# Antibody recognition of an HGH1 homolog

The target was the protein HGH1 homolog from Rhagoletis pomonella.

Target sequence: MANAETSEDAHTATIKELITFMHPTQRLDLKAVALTHVLSLTGSEEGKKAILTLDDVLVALFNLTNDDNHTVAKDAILSLINLSAEGEGAIRVYETAKSLIPVRRYFYIFA

Starting antibody Fv, with VH and VL each numbered sequentially: VH: EVQLVESGGGLVQPGGSLRLSCAASGFTFGYYYMSWVRQAPGKGLEWVASIDLDDGSTDYADSVKGRFTISADTSKNTAYLQMNSLRAEDTAVYYCARSSYRTLGLELWGQGTLVTVSS VL: DIQMTQSPSSLSASVGDRVTITCRASQDIYLFLAWYQQKPGKAPKLLIYSTRLLQSGVPSRFSGSGSGTDFTLTISSLQPEDFATYYCQQVFSYPRTFGQGTKVEIK

A model of the two together, with the target as the first chain:
């Protein structure tokens, strides 16, 4: 039987469900909870690693930095700051930002 | 210090009314829900009603719809549960509890107030 | 309405035991599940929200897992103060229903 219940596998499964709720038009409380969960994951090396293997999460975080709700935008920005604190994460976040060239908030996070 | 304090419980006859209050201190209303949760003697927890403290929208359990009304007064930092047409099965300890949009878990609870509906 | 079914309804365990409590939702609630502890004569206390996130001040021996419809609360090494009744609650949709509870008795 595959080792589907390892800490990394559990984080990846969790993140894939959270992405569903990380959309700008999502019900505010559902996306706020999803961002709280992602922000919590950025507080550990295992959580950061799991997030950085999933490009969809990084794109969702960047899209939410412009959210109309200030608290959602702040939590998205804080998550990206935490993910970019170390070399590999910084490269992945920077590369994602370049693919989203119109995202002006990236300069405020990494300038 | 962040806390919730319920009041207004007591003994009432079937068909009677009571108004419960939940006084909040140590935080301001905002992106929170206030909920009433009840527990009949020896029984589990039952969600009764919630109010969104940002937009005022309300939701109720089917067992209380049409009889109970949840409301909030931001200027008094207080939520209320107006209970009408009380029945014996409404006998319970009533807790008020707060959840935030960020967690949706009921992170803050009062100590509860007992409502007894008996002839 | 989403039904929440807990099992077992009660259990007895010794200090130091690993205890697991399950909660099953009648439909997909994704990760929108909370766990509570209630001691006799006290208000409930939030342990876990979003299936696995530990509330501030909750000991690390408590953990949550699952997603979708099947969820588990685990106490890795039961302590005397963990004698209580435990409830799950789905917070995905109204009515935000509780499970029936699981009473944990310490021998």
């Amino acid at each position: 039987m595959a080792n589907a219940e390892t800490s990394e596998d559990a984080h990846t499964a969790t993140i894939k469900e959270l992405i569903t709720f990380m959309h700008p038009t999502q019900r505010l409380d559902l996306k706020a909870v999803a961002l709280t969960h992602v922000l919590s994951l950025t507080g550990s090396e295992e959580g950061k690693k799991a997030i950085l293997t999933l490009d969809d999460v990084l794109v969702a975080l960047f899209n939410l930095t412009n959210d109309d709700n200030h608290t959602v935008a702040k939590d998205a920005i804080l998550s990206l700051i935490n993910l970019s604190a170390e070399g590999e994460g910084a490269i992945r976040v920077y590369e994602t930002a370049k693919s989203l060239i119109p995202v002006r908030r990236y300069f405020y996070i990494f300038a | 210090e962040v806390q919730l304090v319920e009041s207004g419980g007591g003994l009432v006859q079937p068909g009677g009314s009571l108004r419960l209050s939940c006084a909040a201190s140590g935080f301001t209303f905002g992106y929170y829900y206030m909920s009433w949760v009840r527990q009949a003697p020896g029984k589990g927890l039952e969600w009764v009603a919630s109010i969104d403290l940002d937009d005022g929208s309300t939701d109720y359990a089917d067992s209380v719809k049409g009889r109970f009304t949840i409301s909030a007064d931001t200027s008094k930092n207080t939520a209320y549960l107006q209970m009408n047409s009380l029945r014996a099965e409404d006998t319970a300890v009533y807790y008020c509890a707060r959840s935030s949009y960020r967690t949706l878990g009921l992170e803050l609870w009062g100590q509860g107030t007992l409502v007894t509906v008996s002839s | 309405d989403i039904q929440m079914t807990q099992s077992p309804s009660s259990l007895s365990a010794s200090v130091g035991d690993r205890v697991t409590i399950t909660c099953r939702a009648s439909q997909d609630i994704y990760l929108f599940l909370a766990w509570y502890q209630q001691k006799p004569g006290k208000a409930p206390k939030l342990l876990i929200y979003s299936t696995r996130l530990l509330q501030s001040g909750v000991p690390s021996r408590f953990s949550g897992s699952g997603s979708g419809t099947d969820f588990t609360l685990t106490i890795s090494s039961l302590q005397p103060e963990d004698f209580a009744t435990y409830y799950c609650q789905q917070v995905f949709s109204y009515p935000r229903t509780f499970g029936q509870g699981t009473k944990v008795e310490i021998k």

All structures and effects described here were predicted by computation, and none was checked by experiment.

## Around target F21 and H37

The first design, VH L104Y + VL Y30S + VL L31I + VL F32I, was predicted to destabilize the complex severely. Originally, VH L104 lay against target D29 and V33, while the VL trio covered target T14, E17, L18, F21, L30 and V33. The variant could not be placed reliably. Removing the VL rings may have stripped cover from this largely nonpolar patch, and the starting Fv remained the working design.

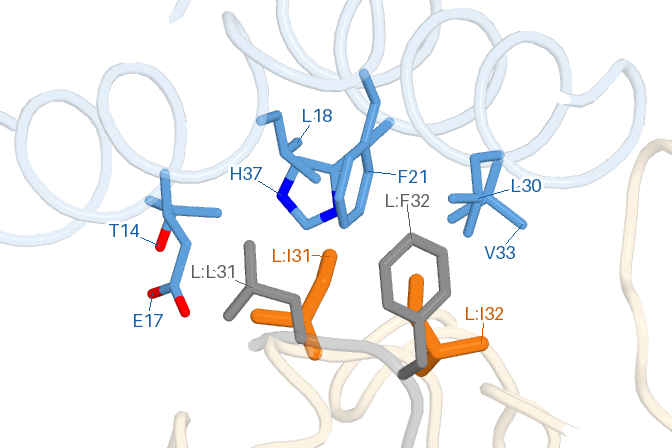
VL L31I and F32I near target L18, F21, L30 and V33, with old side chains gray, new ones orange and target residues blue. Dashes in these pictures mark polar contacts in a single prediction; only those that persist from model to model count as bonds in the text.

VH Y31F + VL Y49R + VL S50T + VL L53K gave a large predicted loss. VH Y31 had touched target L28 and hydrogen-bonded to N69, and VL S50 and L53 had met target H37 through a hydrogen bond and packing, respectively. No dependable binding geometry emerged. The missing hydroxyl at VH 31 or the added positive charges near target T36 and H37 could have been responsible.

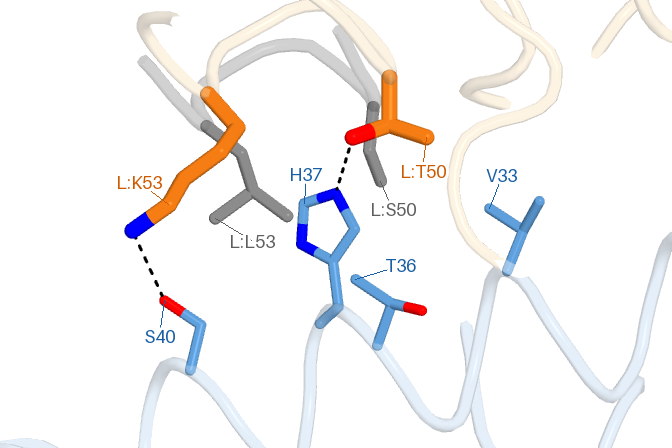
VL S50T and L53K beside target T36, H37 and S40.

## CDR-L3 and its neighbouring loops

With VH M34I + VH D54E + VL I29V + VL F92Y, predicted binding was improved. VL Y92 did what the phenylalanine had done, resting against target F21 and L30 and hydrogen-bonding to R27 through backbone. The other positions made no persistent target contact before or after, so the contacts at the replaced sites did not explain the gain. This became the working design.

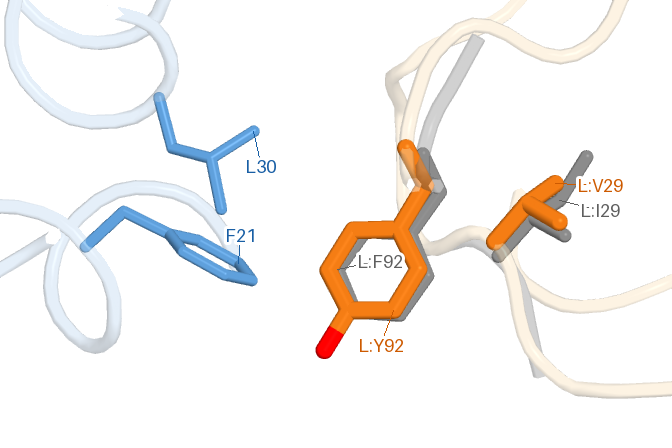
VL F92Y and I29V, shown with target F21 and L30.

VH R102K + VH L104P + VL Y30F + VL L31I made a much poorer predicted binder, with no well-defined pose. VH R102 had formed a backbone hydrogen bond with target T36, touched T71 and paired with D75. Lysine keeps the charge but offers fewer hydrogen-bonding options. Proline at VH 104 may also have distorted CDR-H3 over target V33, and the VL replacements altered side chains facing target L18 and F21.

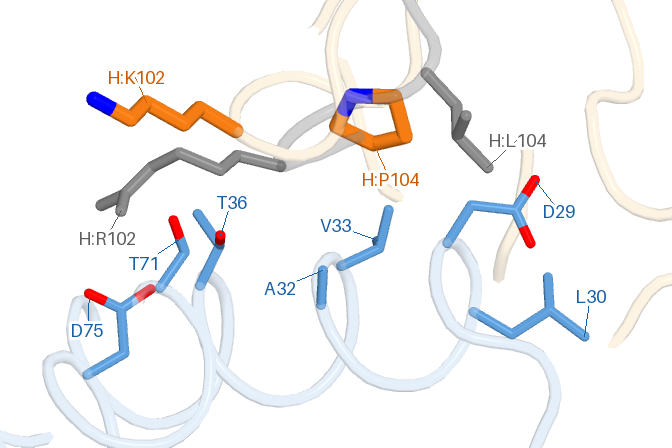
VH R102K and L104P near target V33, T36 and D75, with the variant overlaid on the earlier pose.

Predicted binding was reduced by VH S100H + VH T103V + VL V29I + VL Y92L. Leucine at VL 92 preserved the backbone hydrogen bond to target R27 and the contact with L30, but no longer reached F21. Elsewhere, VL L53 lost touch with target S40. The other replaced sites stayed peripheral, which suggested, without proving, that a ring served better at VL 92.

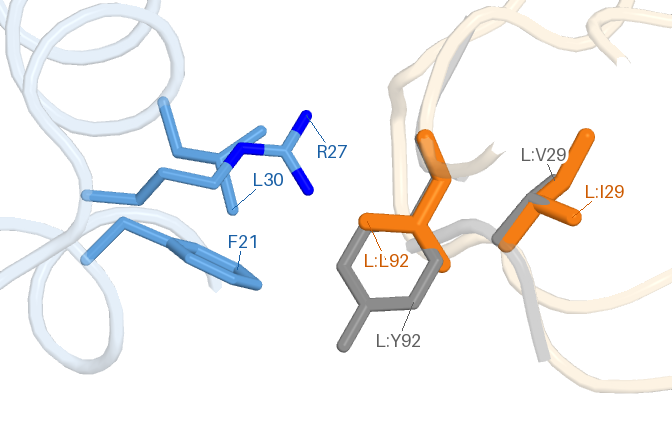
VL Y92L and V29I, shown with target F21, R27 and L30.

VH Y101W + VL Y30F + VL Y49R + VL Y92L was expected to hurt badly, and its position on the target was uncertain. VH Y101 had rested on target L28 and D29, where tryptophan may have been too bulky. The set also removed the hydroxyl from VL Y30, beside target F21, and the rings at VL 49 and 92, which had met target T36 and F21.

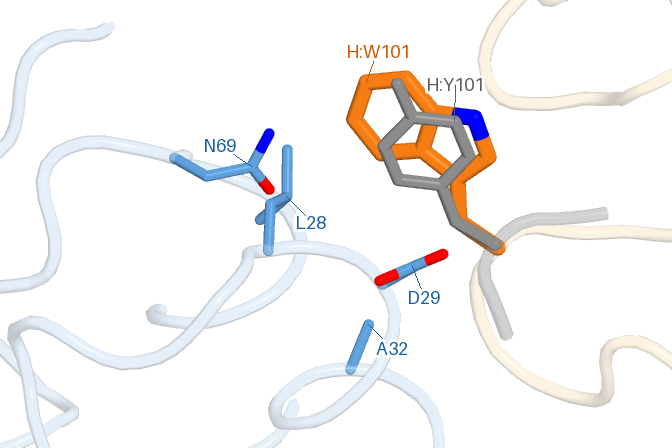
VH Y101W beside target L28, D29 and A32.

A large predicted loss followed VH Y33N + VL F32Y + VL V91Y + VL R96S. Target D29 had accepted a hydrogen bond from VH Y33 and formed a salt bridge with VL R96. Shortening both partners probably left this carboxylate poorly satisfied, although no trustworthy pose was available to show it. The new VL tyrosines might also have crowded the area around target F21 and L30.

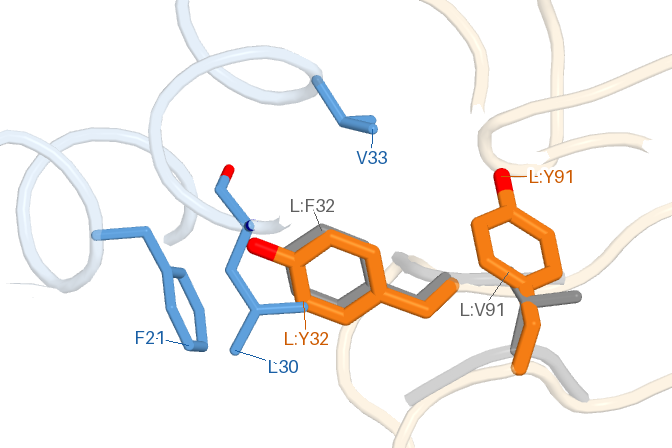
VL F32Y and V91Y near target F21, L30 and V33, superimposed on the earlier pose.

## CDR-H3, CDR-L2 and the helix bearing target T36

VH Y101L + VH T103S + VH G105A + VL Y49F was predicted to stabilize the complex. VH L101 kept the contacts with target L28 and D29 and added A32, whose small nonpolar side chain plausibly suited a branched aliphatic partner. VL F49 still met target T36, VH S103 only grazed V33, and VH A105 made no lasting contact.

The gain came even though VH Y33 lost its hydrogen bond and packing with target D29, and VH R102 its contact with T71. No single replacement could be credited, and the whole set was carried into the working design.

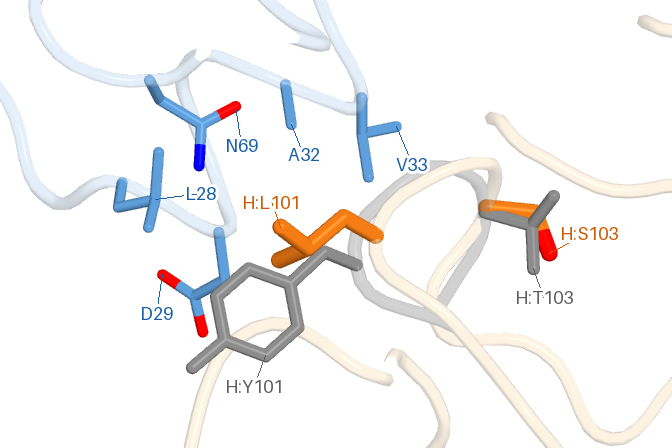
VH Y101L and T103S beside target L28, D29, A32 and V33.

The design with VH S103Q + VL F49G + VL R52I + VL L53F was a poorer predicted binder. Glycine gave up the contact with target T36. VL I52 met target T14 instead of H37, and VL F53 kept H37 but exchanged S40 for T14. VH R102 traded its backbone hydrogen bond to target T36 for packing and gained a salt bridge with D75, while VH L101 gained a backbone hydrogen bond to V33. These additions apparently did not repay the losses around target T36 and H37.

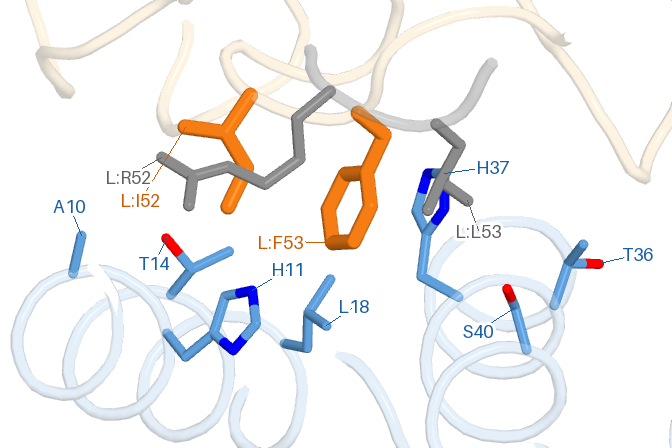
VL L53F and R52I near target T14, H37 and S40.

VH L101F + VH R102F + VL R52L + VL Y92T sharply reduced predicted binding and left the pose unresolved. The original residues had contacted target A32, T36, H37 and L30, respectively, so the disturbance spanned much of the site. Adjacent phenylalanines may have fitted poorly against the helix, and threonine offered less surface to target L30.

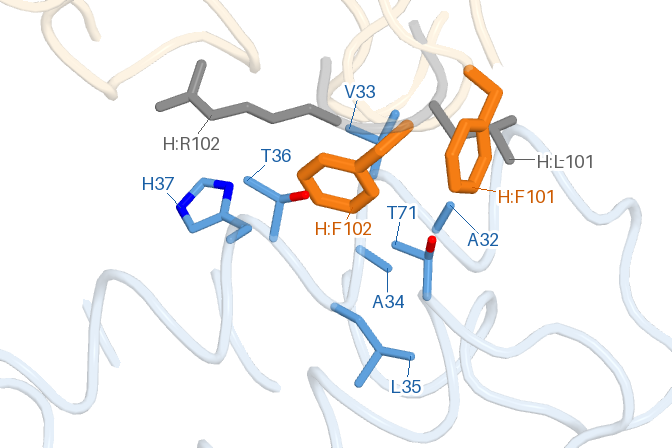
VH L101F and R102F near target A32, V33 and T36, overlaid on the earlier pose.

VH R102Y + VH S103T + VL R52Y + VL L53I was likewise predicted to be strongly destabilizing. Stiff rings replaced the flexible arginines at target T36 and H37, and isoleucine changed the shape of the side chain lying against H37 and S40. Without a credible pose, the effects of shape and lost charge could not be separated.

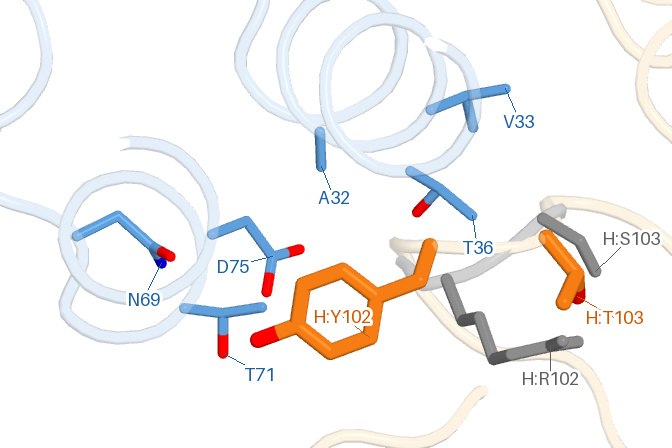
VH R102Y and S103T near target V33, T36 and D75, placed on the earlier pose.

## The surface from target L18 to V33

For VH L101V + VH R102L + VH L104H + VL L31Y, the predicted loss was large and the binding mode unclear. Valine shortened the side chain facing target L28, leucine removed the charge beside T36, and histidine brought a polar ring to V33. VL 31, which had met target E17 and L18, also grew. Any of these could have spoiled the fit.

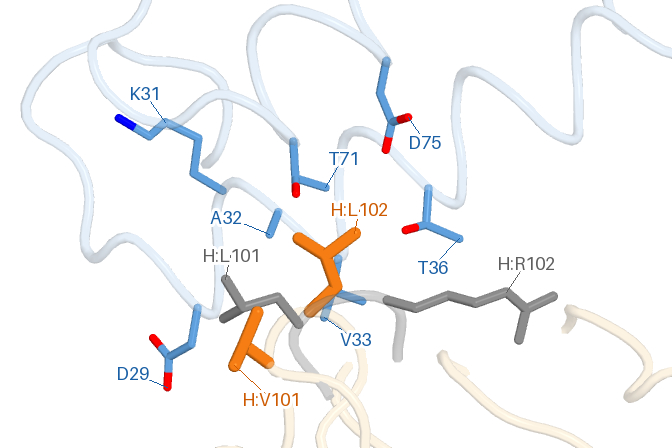
VH R102L and L101V near target D29, A32 and T36, superimposed on the earlier pose.

VH L101Y + VH S103P + VH L104P + VL L31I was expected to hurt greatly. No stable placement was found. Tyrosine at VH 101 had been accommodated earlier, so suspicion fell more on the consecutive prolines, which restrict the backbone and remove its amide hydrogens near target V33. Isoleucine at VL 31, facing target L18, may have contributed.

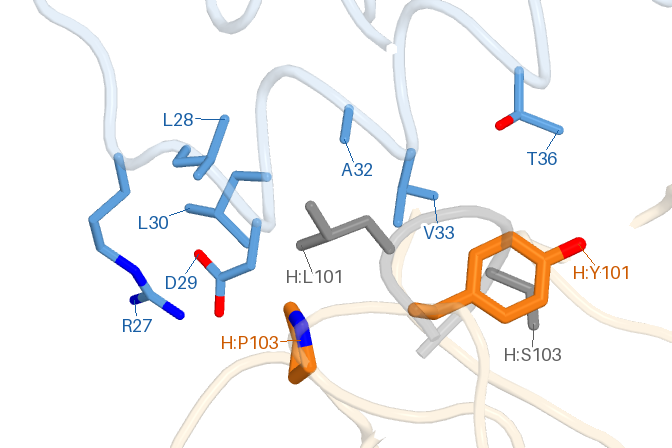
VH L101Y and S103P near target L28, D29 and V33, laid over the earlier pose.

Predicted binding fell steeply with VH Y33F + VH S103D + VL L31F + VL F32L, which yielded no convincing pose. The VL pair swapped places, taking the ring away from target F21, L30 and V33 and setting it by E17 and L18. The result hinted that the position of the ring mattered more than composition, though the new charge at VH 103, near target V33, was another candidate.

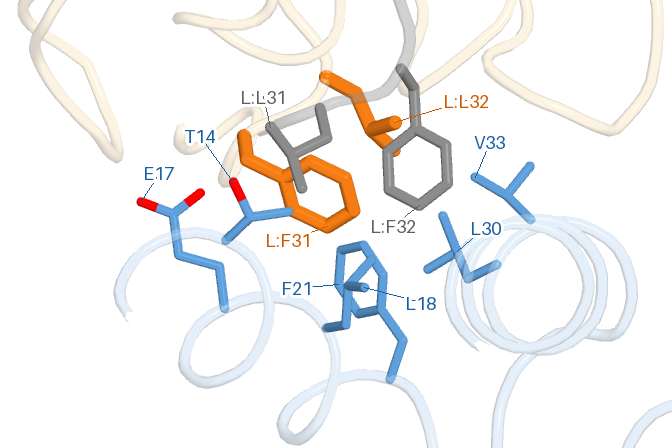
VL L31F and F32L beside target L18, F21, L30 and V33.

VH L101V + VH S103K + VL L31V + VL S50A was a far poorer predicted binder, although its contacts could still be read. VH V101 held target D29 and A32 but lost L28, and VL V31 held target L18 but lost E17. VL A50, lacking a hydroxyl, could not hydrogen-bond to target H37 and only brushed it. VH K103 stayed marginal, and VL L53 shifted from target S40 to T36.

The shorter side chains seemed to leave gaps that were not offset by a salt bridge from VH R102 to target D75 or by renewed contact between VL Y92 and target F21.

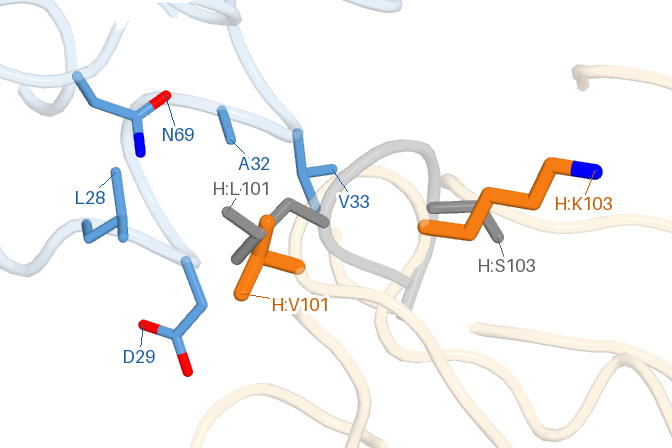
VH L101V and S103K beside target L28, D29, A32 and V33.

VH L101V + VL L31Q + VL F32V + VL R96G brought a severe predicted loss and an indeterminate pose. Glycine removed the side chain that had paired with target D29, while the valines offered less surface to target L28 and F21. Glutamine put a polar group by target L18. Both charge pairing and nonpolar packing probably suffered.

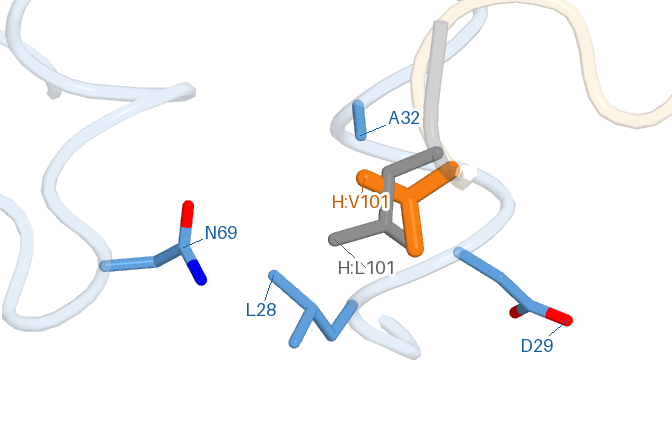
VH L101V near target L28, D29 and A32, overlaid on the earlier pose.

VH R102S + VH L104I + VL F32V + VL S50L was predicted to destabilize the complex heavily, again without a reliable pose. VH L104 and VL F32 had both pressed against target V33, and their beta-branched replacements may have fitted it less well. Leucine at VL 50 could not reproduce the serine's hydrogen bond to target H37, and serine greatly shortened the side chain at VH 102, beside target T36.

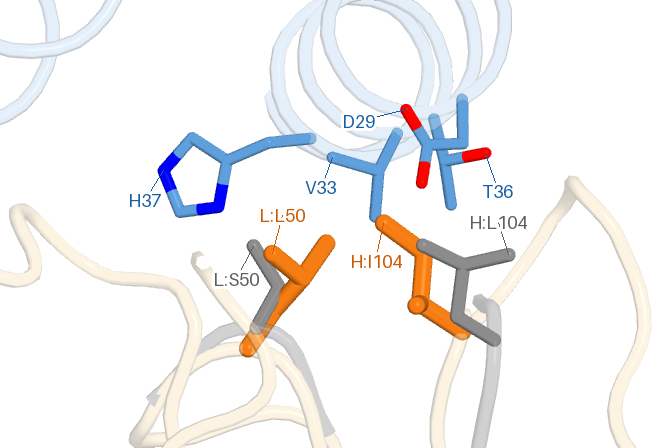
VL S50L and VH L104I near target D29, V33 and H37.

## The whole interface

The best design carried VH M34I + D54E + Y101L + T103S + G105A and VL I29V + Y49F + F92Y. It was a much better predicted binder than the starting Fv, and its interface was modelled with confidence.

Final sequence: VH: EVQLVESGGGLVQPGGSLRLSCAASGFTFGYYYISWVRQAPGKGLEWVASIDLEDGSTDYADSVKGRFTISADTSKNTAYLQMNSLRAEDTAVYYCARSSLRSLALELWGQGTLVTVSS VL: DIQMTQSPSSLSASVGDRVTITCRASQDVYLFLAWYQQKPGKAPKLLIFSTRLLQSGVPSRFSGSGSGTDFTLTISSLQPEDFATYYCQQVYSYPRTFGQGTKVEIK

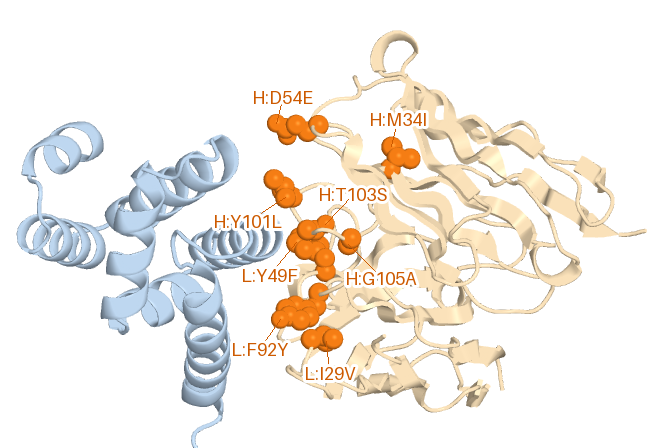
The final complex, with the target pale blue, the binder pale orange and side chains that differ from the start shown as orange spheres.

Because replacements always came in groups, preferences at individual positions remained inferences. The predictions favored nonpolar cover for target L18, F21, L28, L30, A32 and V33, supplied by leucines at VH 101, VH 104 and VL 31 and aromatic rings at VL 30, 32 and 92. Around target T36, H37 and S40, they favored a ring at VL 49, a small hydrogen-bonding serine at VL 50, arginine at VL 52 and leucine at VL 53.

They also favored keeping VL R96 as the salt-bridge partner of target D29, despite its nearness to target R27, and arginine at VH 102, with its backbone hydrogen bond to target T36. Changes to avoid, on the same predictions, included prolines in CDR-H3, shortened or beta-branched substitutes for the contacting leucines, loss of the ring at VL 32 or 92, and loss of the hydrogen bond to target H37.